Substitutions in a minibinder against a PIN domain-containing protein

The target is a PIN domain-containing protein from candidate division MSBL1.

Target sequence: MSVFVFDSDGLIKLQKAGVLDMLAESHECLVPGKVYGESVERGKSELYEDAFELGETIEEHMRVVEAEDPESEKTPAKESLGSGELSAYGVHLQEGSDALISDDRAFLNFLESKGIPFITPANVIVEMKNQGQIPRDRAVEALGRMEKYIRNEVYEKSIEEVRK

Starting binder sequence: MSKTVELDIGGERVTVRLIALPNVIVVTYKDEDGDYWNELVPLSEEEKENPEAVIDRTIARLKAEAAQ

The two are predicted to dock like this:
């Protein structure tokens, strides 16, 4: 079992793909408080149906964690990150998580610069299929639900991988 | 533990970072456009005791594939 921290991007994409609950049952999943506000509270106030379902998944299977402001505020790269991304980084430092779940390019560049492991949401789905947690047809469907939120090259590569 | 290599894949320079987590090696590719994708290499119970060997074997595989 691994410990994962989510930014809003990764959390929302995996919820839209319909696989977040299964992932959260298999691993310890941490949601920064700022990410919860961005993904659940804002979505509920705008009456997005997905936000209510996401809130239930988090309450049942995940843990909301508040984090202190990260000590590495001295780099210019941090100034390009949103509050949810900074919170996810802070939760990682505080909790010692194994990887961040995101595919936001600016955040991934930041994580790479720090040597911090990350897994993209599309690749989470590929791995769930490769581990036998979901069958190929379910992985294809999940990626299809994510398709409009990711680059076409990422989508096509992920589809190719799950069909192997 | 981690290792980084640069490969020429399909005429494109790709940076590949391999990082050992408790149960898996995360292989992260970054292409010339700055886009990322991953490959996960599961670790058997025996392999968890020496993940560096799995990383080295994976790098050798990637180098062989890039040479084709």
């Amino acid at each position: 079992m691994s410990v994962f921290v989510f930014d809003s991007d990764g959390l929302i994409k995996l919820q839209k793909a319909g696989v977040l609950d299964m992932l959260a049952e298999s691993h310890e999943c941490l949601v920064p408080g700022k990410v919860y506000g961005e993904s659940v509270e804002r979505g509920k106030s705008e009456l997005y149906e997905d936000a209510f379902e996401l809130g239930e998944t988090i309450e049942e299977h995940m843990r909301v964690v508040e984090a202190e402001d990260p000590e590495s505020e001295k780099t210019p790269a941090k100034e390009s990150l949103g509050s949810g991304e900074l919170s996810a980084y802070g939760v990682h430092l505080q909790e010692g998580s194994d990887a961040l779940i995101s595919d936001d390019r600016a955040f991934l560049n930041f994580l790479e610069s720090k040597g911090i492991p990350f897994i993209t949401p599309a690749n989470v789905i590929v791995e769930m299929k490769n581990q036998g947690q979901i069958p190929r047809d379910r992985a294809v469907e999940a990626l299809g639900r994510m398709e409009k939120y990711i680059r076409n090259e990422v989508y096509e590569k992920s589809i190719e991988e799950v069909r192997k | 533990m981690s290792k980084t290599v640069e490969l020429d894949i399909g005429g494109e320079r790709v940076t590949v970072r391999l990082i050992a987590l408790p149960n898996v090696i995360v292989v992260t590719y970054k292409d010339e456009d700055g886009d990322y994708w991953n490959e996960l290499v599961p670790l058997s119970e025996e392999e968890k005791e020496n993940p560096e060997a799995v990383i080295d074997r994976t790098i050798a595989r990637l180098k062989a594939e890039a040479a084709q």

All structures and binding outcomes described here come from computation, and none has been measured.

1. What happens when Asn38, on the binder's fourth strand, changes to Ser? Prediction: the substitution is damaging. Asn38 hydrogen bonds to the backbone of target Phe118 and Thr120 and rests against target Asn123. Ser hydrogen bonds to Asn123 but loses the links to Phe118 and Thr120, probably because a short hydroxyl side chain cannot bridge them as an amide does. The starting design remains the parent sequence, the best so far and the basis for the next variant.

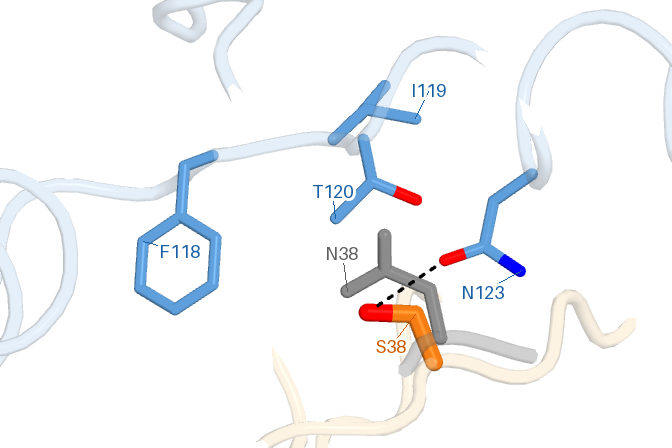
Asn38 to Ser beside target Phe118, Ile119, Thr120 and Asn123, with the old side chain in gray, the new one in orange and target residues in blue. Here and below, any dashes link polar atoms that lie close in one sampled model; the text counts only contacts that most of the models share.

2. How does the binder fare with Tyr36 to Gly, on the same strand? Prediction: this variant is severely harmed. Tyr36 lies against target Leu108, Asn109, Glu112 and Phe118, and hydrogen bonds to Asn109 and Glu112. With Gly, the binder cannot be placed on the target with any confidence. Losing the whole side chain plausibly removes an anchor, and the added flexibility may also loosen the strand. Tyr36 stays.

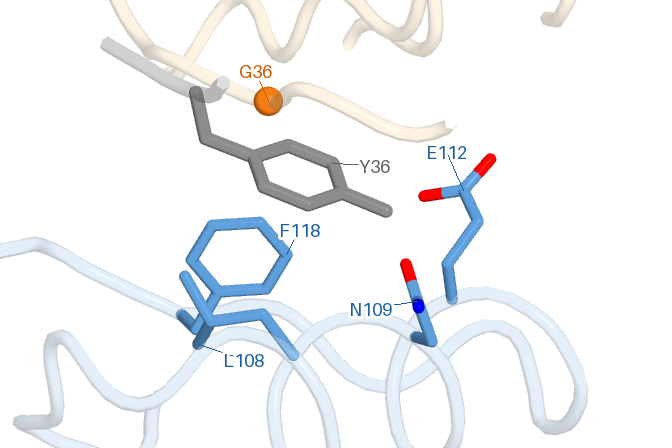
Tyr36 to Gly, shown with target Leu108, Asn109, Glu112 and Phe118.

3. What does Thr28 to Val do on the binder's third strand? Prediction: it is harmful. The two side chains are similar in shape, with a methyl in Val replacing the hydroxyl of Thr, and both touch target Phe118. The contacts do not explain the loss, and the parent sequence keeps Thr28.

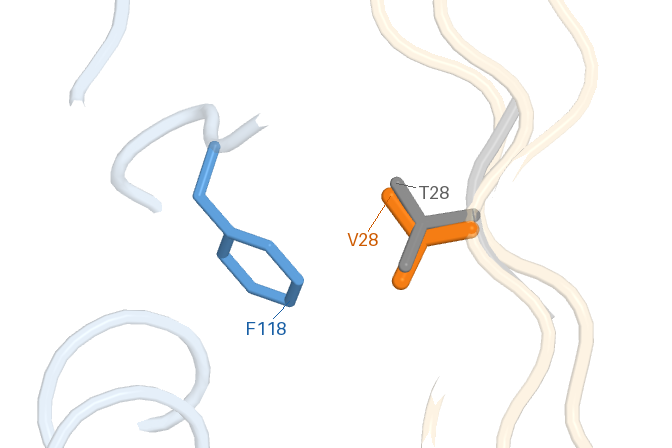
Thr28 to Val next to target Phe118.

4. What follows from reversing a charge on the binder's fourth strand with Asp35 to Lys? Prediction: the reversal is damaging. Asp35 forms salt bridges with target Arg105 and Arg151. Lys gives these up and brings its positive charge close to Arg151, which seems to outweigh a new salt bridge with target Glu153 and an added contact between binder Leu40 and target Ile119. The variant is set aside.

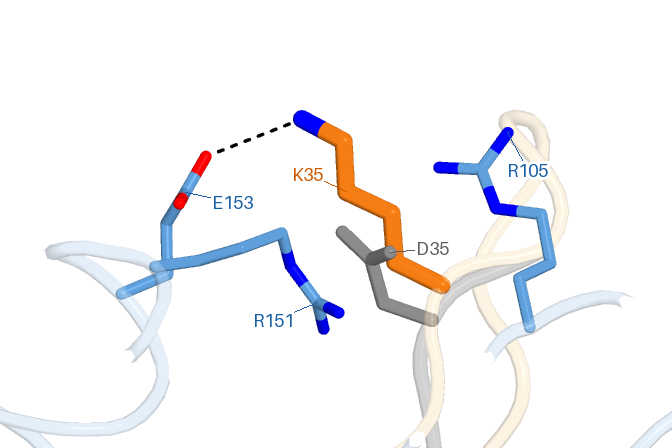
Asp35 to Lys among target Arg105, Arg151 and Glu153.

5. What about Asn23 to Lys, in the loop between the binder's second and third strands? Prediction: the substitution is tolerated, with no real change. Asn23 only grazes target Met1 and Ser2, and Lys only grazes Met1, so there appears to be little at stake here in this parent sequence. Asn23 is retained.

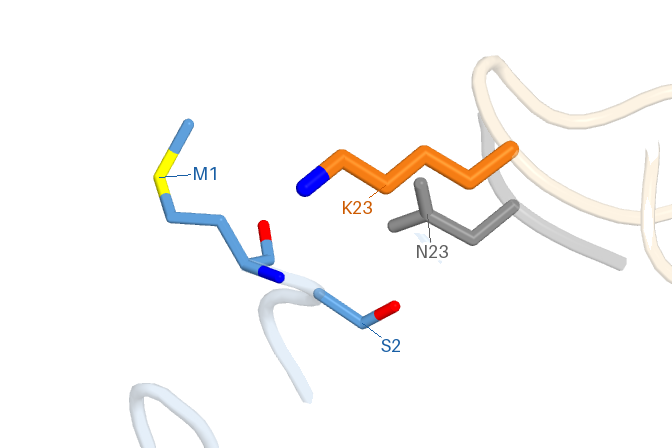
Asn23 to Lys near target Met1 and Ser2.

6. How do Asp35 to Asn and Trp37 to Phe act together on the binder's fourth strand? Prediction: the pair is advantageous. Asn35 trades the salt bridges with target Arg105 and Arg151 for a hydrogen bond to Arg151, and also touches target Val154. Phe37 keeps the contact that Trp made with target Lys157 and adds Val154. Elsewhere, binder Arg17 loses its hydrogen bond to the backbone of target Glu112. A closer fit around Val154 may explain the gain, but this variant cannot assign it to either substitution. Both enter the parent sequence.

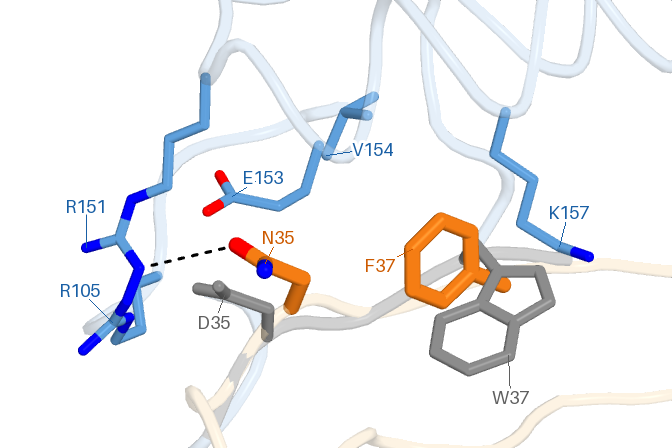
Asp35 to Asn and Trp37 to Phe, with target Arg105, Arg151, Glu153, Val154 and Lys157.

7. Where does Asn38 to Ala leave the binder? Prediction: the substitution is very damaging. Ala touches target Ile119 and Asn123, but its methyl group cannot hydrogen bond to the backbone of target Phe118 and Thr120. Binder Arg17 regains its bond to target Glu112, without rescuing the variant. Ser gave up the same backbone links, which suggests that they are what makes Asn38 valuable. The parent sequence is unchanged.

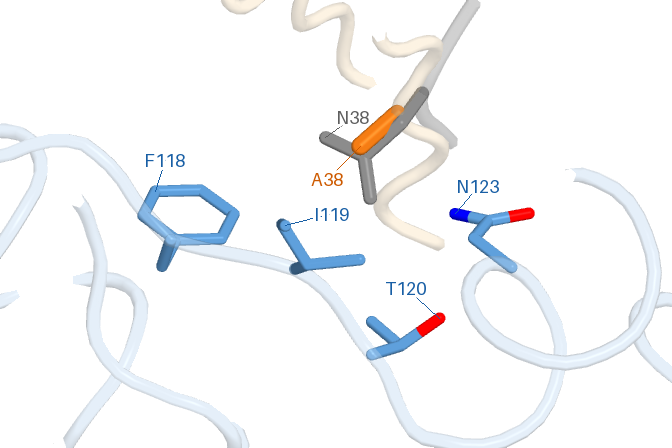
Asn38 to Ala beside target Phe118, Ile119, Thr120 and Asn123.

8. What is the effect of Asp33 to Asn, in the loop leading into the binder's fourth strand? Prediction: it is helpful. Asp33 holds a negative charge close to target Glu153, whereas neutral Asn sits against that glutamate and hydrogen bonds to it. The binder backbone here keeps its bond to target Arg105 but loses the one to Arg151, and binder Pro22 loses contact with target Asp98. Turning a repulsion into a hydrogen bond is the likely benefit, and Asn33 is carried forward.

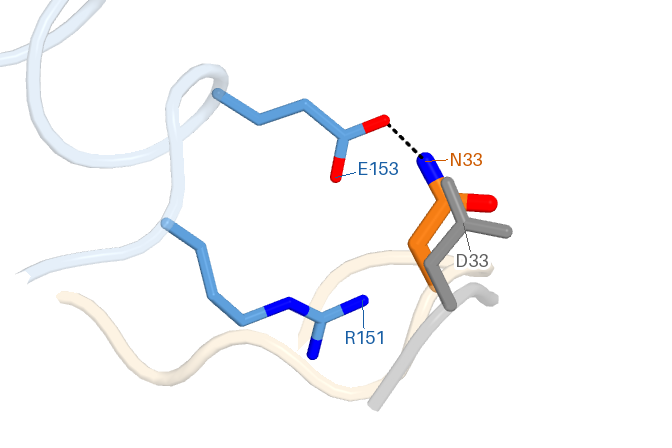
Asp33 to Asn near target Arg151 and Glu153.

9. What comes of combining Asn23 to Phe, in the binder's loop, with Gly34 to Trp, at the start of its fourth strand? Prediction: the combination is strongly harmful. Phe23 exchanges a hydrogen bond to the backbone of target Met1 for contact with Ser2. Gly34 lightly brushes target Arg105 and Arg151, while Trp lies against Asn109. Target Glu112 loses a salt bridge with binder Arg17 but gains one with Lys30, along with a hydrogen bond from Tyr36. A bulky residue might strain the turn where Gly sat, but the contacts give no clear cause and neither substitution is tested alone. Both are dropped.

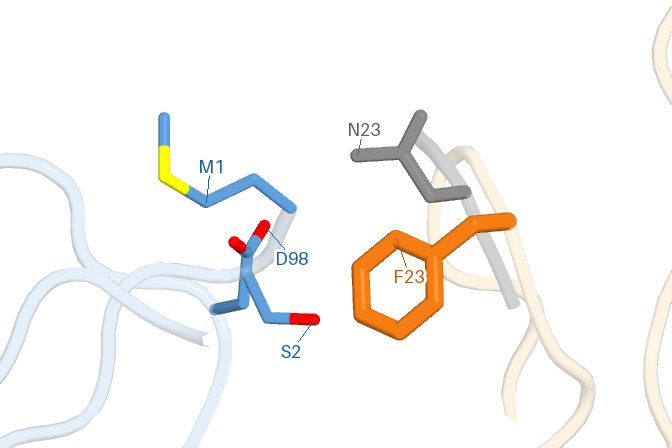
Asn23 to Phe with target Met1, Ser2 and Asp98.

10. How does Leu21 to Ala, on the binder's second strand, affect the complex? Prediction: the substitution is highly advantageous. Leu21 touches target Asp98 and Pro117, and Ala touches only Asp98. The neighbouring binder loop, however, now engages that aspartate: Pro22 rests against it, and Asn23 leaves target Met1 to hydrogen bond to Asp98 through both backbone and side chain. The smaller residue appears to let this part of the binder settle onto the target. Ala21 joins the parent sequence.

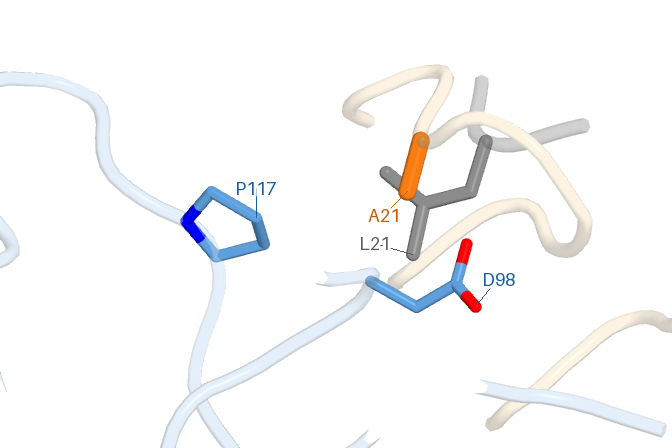
Leu21 to Ala beside target Asp98 and Pro117.

11. What does the binder make of Tyr36 to Gln? Prediction: severe damage results. Gln can form hydrogen bonds, yet it keeps only the contact with target Phe118, losing those Tyr made with Leu108, Asn109, Glu112 and Asn123. Binder Asn33, Asn35 and Leu40 also lose links to target Glu153, Val154 and Gln131, respectively. Polarity alone apparently cannot replace a rigid ring tipped with a hydroxyl, so Tyr36 remains.

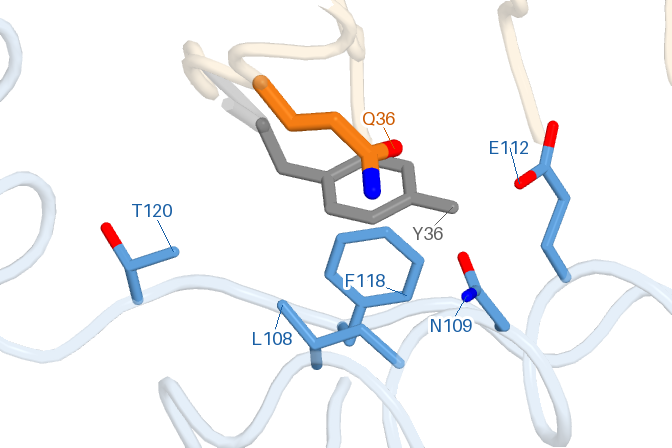
Tyr36 to Gln among target Leu108, Asn109, Glu112, Phe118 and Thr120.

12. What if the binder carries both Ala21 to Tyr and Phe37 to Thr? Prediction: this variant is badly harmed. Tyr21 reaches target His92, Ser97 and Pro117 as well as Asp98, but binder Pro22 and Asn23 lose contacts with Asp98. Thr37 gives up the contact with target Lys157 and merely skims Asn123. Crowding at position 21, the missing ring at position 37, or both could be responsible. Neither substitution is kept.

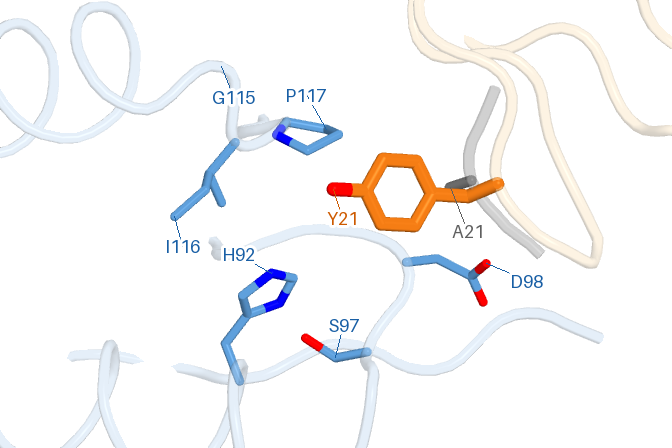
Ala21 to Tyr with target His92, Ser97, Asp98, Gly115, Ile116 and Pro117.

13. How do Pro22 to Phe, in the binder's loop, and Pro42 to Val, on its fourth strand, work out? Prediction: together they are harmless but bring no gain. Where Pro22 rested on target Asp98, Phe lies against Gly96 and Ser97 and bonds to Asp98 through its backbone, while binder Asn23 picks up target Ser2. Val42 has a fainter contact with target Gln131 than Pro did, and binder Leu40 loses its backbone bond to Gln131. Gains and losses may cancel, and the parent sequence keeps both prolines.

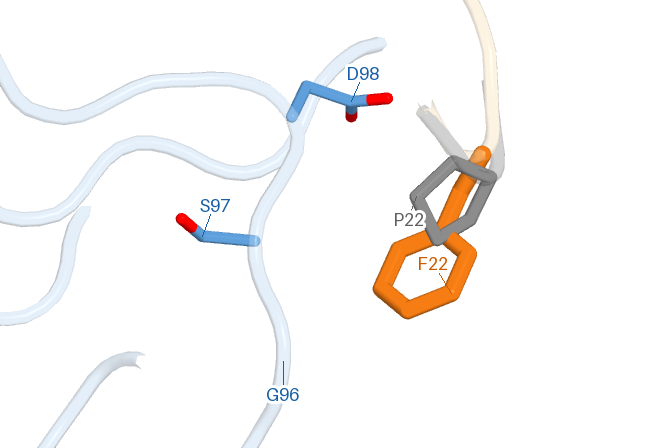
Pro22 to Phe near target Gly96, Ser97 and Asp98.

14. What results from Tyr36 to Leu together with Glu39 to Lys, both on the binder's fourth strand? Prediction: the pair is damaging. Of the Tyr contacts, Leu preserves only target Phe118, while position 39 hardly meets target Glu127 with either charge. Binder Phe37 gains target Asn123 and Glu161, but Asn33, Asn35 and Leu40 each lose a link to the target. The contacts point toward position 36, although this variant alone cannot separate the substitutions. Neither is adopted.

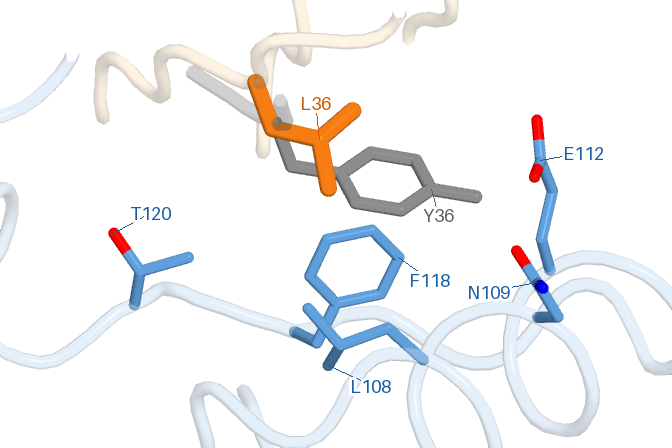
Tyr36 to Leu among target Leu108, Asn109, Glu112, Phe118 and Thr120.

15. What does Asn35 to Asp do, returning this binder position to its starting residue? Prediction: it is tolerated, and the variant is about level with the parent sequence. Asp restores the salt bridges with target Arg105 and Arg151 and still touches Val154, but the hydrogen bonds from positions 33 and 35 to target Glu153 disappear. The exchange seems even. This hints that Phe37 mattered more in variant 6, though the binder has changed elsewhere since then. Asn35 stays.

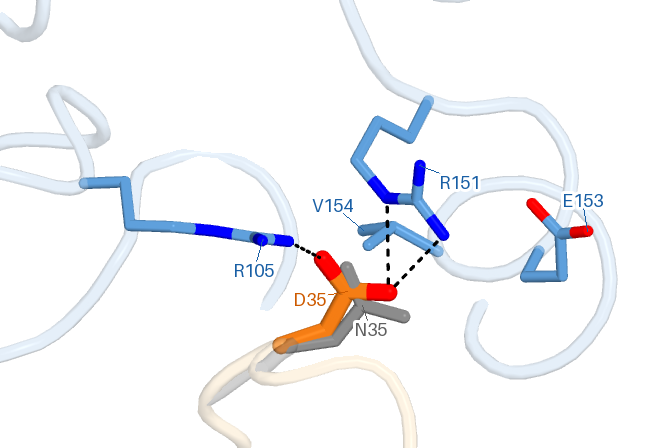
Asn35 to Asp with target Arg105, Arg151, Glu153 and Val154.

16. How does the binder's second strand take Ala21 to His? Prediction: the substitution is harmful. His keeps the contact with target Asp98, adds Pro117 and hydrogen bonds to the backbone of Ser97. Yet binder Pro22 comes away from Asp98, and binder Leu40 loses target Phe4 and Gln131. The larger side chain probably shifts the binder at a cost that its own new contacts do not repay. Ala21 is retained.

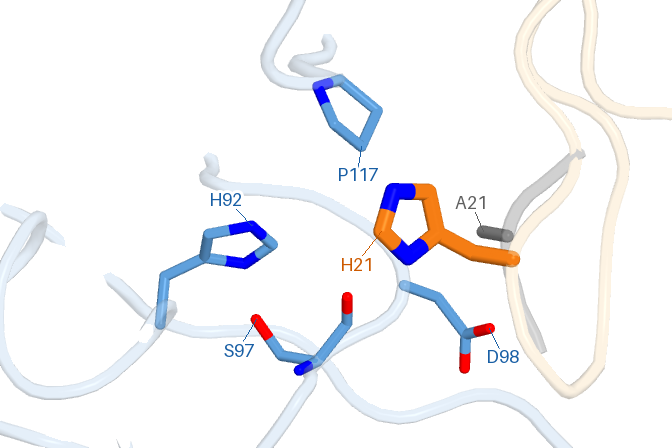
Ala21 to His beside target His92, Ser97, Asp98 and Pro117.

17. And what of Ala21 to Asp at the same binder position? Prediction: the effect is damaging. Asp touches target Asp98 and Pro117, placing a negative charge next to the target's own, and binder Leu40 again loses target Phe4. Repulsion is a likely contributor. Size may be another, since Leu, Tyr, His and Asp all reach Pro117 and all occur in designs that fare worse than their Ala counterparts. The parent sequence stands.

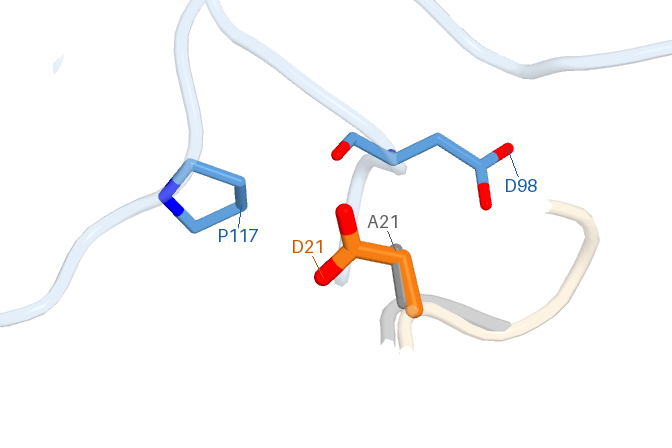
Ala21 to Asp next to target Asp98 and Pro117.

18. What does Tyr36 to Leu do to the binder on its own? Prediction: it is harmful. Leu again holds only target Phe118, losing Leu108 and the hydrogen bonds to Asn109, Glu112 and Asn123. Binder Phe37 gains target Asn123, Val126 and Glu161, but Asn33 and Asn35 let go of target Glu153, and Asn35 also of Val154. Leu36 is therefore enough to account for the loss in variant 14, and hydrophobic bulk alone seems a poor replacement for Tyr. The variant is not kept.

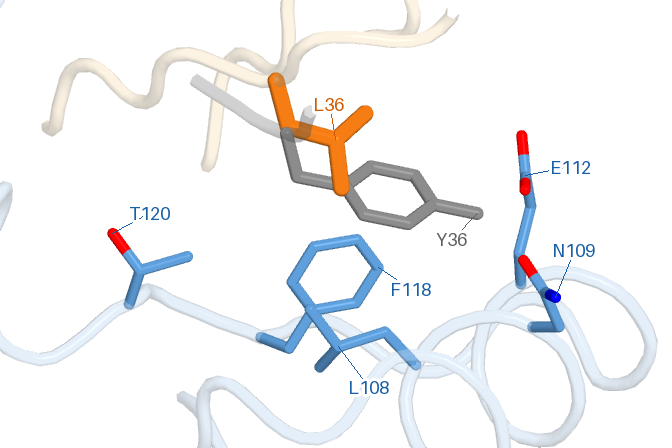
Tyr36 to Leu as a single substitution, with target Leu108, Asn109, Glu112, Phe118 and Thr120.

The best design overall is variant 10, which carries Leu21 to Ala, Asp33 to Asn, Asp35 to Asn and Trp37 to Phe. It is predicted to be a large improvement on the starting binder, and its interface is modelled with confidence.

Final binder sequence: MSKTVELDIGGERVTVRLIAAPNVIVVTYKDENGNYFNELVPLSEEEKENPEAVIDRTIARLKAEAAQ

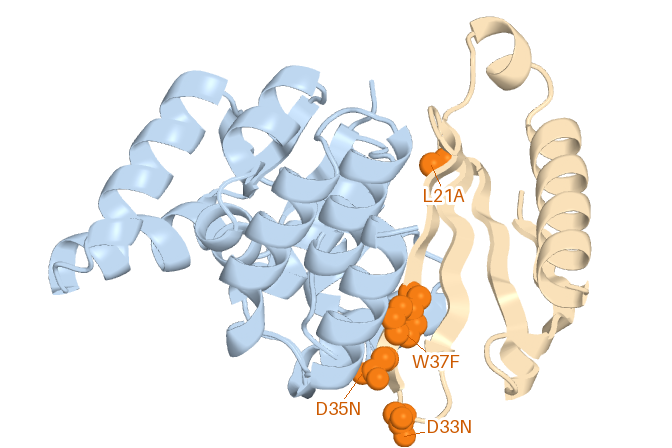
The whole final complex, with the target in pale blue, the binder in pale orange and the side chains that differ from the start as orange spheres.

What does this target want from a binder? The predictions favor an interface built on the binder's fourth strand, with Tyr36 and Asn38 as its anchors. Tyr supplies a ring against target Leu108 and Phe118 together with hydrogen bonds to Asn109 and Glu112, and Gly, Gln and Leu all fall short. Asn38 supplies an amide for the backbone of target Phe118 and Thr120, which neither Ser nor Ala replaces.

Around these anchors, the predictions favor neutral Asn over Asp at binder position 33, facing target Glu153, and either Asn or Asp at position 35, beside target Arg151. Phe is the best-supported choice at position 37, against target Lys157, although it is never tested alone. Thr is preferred to Val at position 28 for reasons the contacts leave open. At position 21, small, uncharged Ala does best, apparently leaving room for binder Pro22 and Asn23 to meet target Asp98.

The choices predicted to be harmful, and so best avoided, are replacing either anchor, putting Lys at position 35 near the target's arginines, and putting bulk or negative charge at position 21, even when the new side chain makes extra contacts of its own.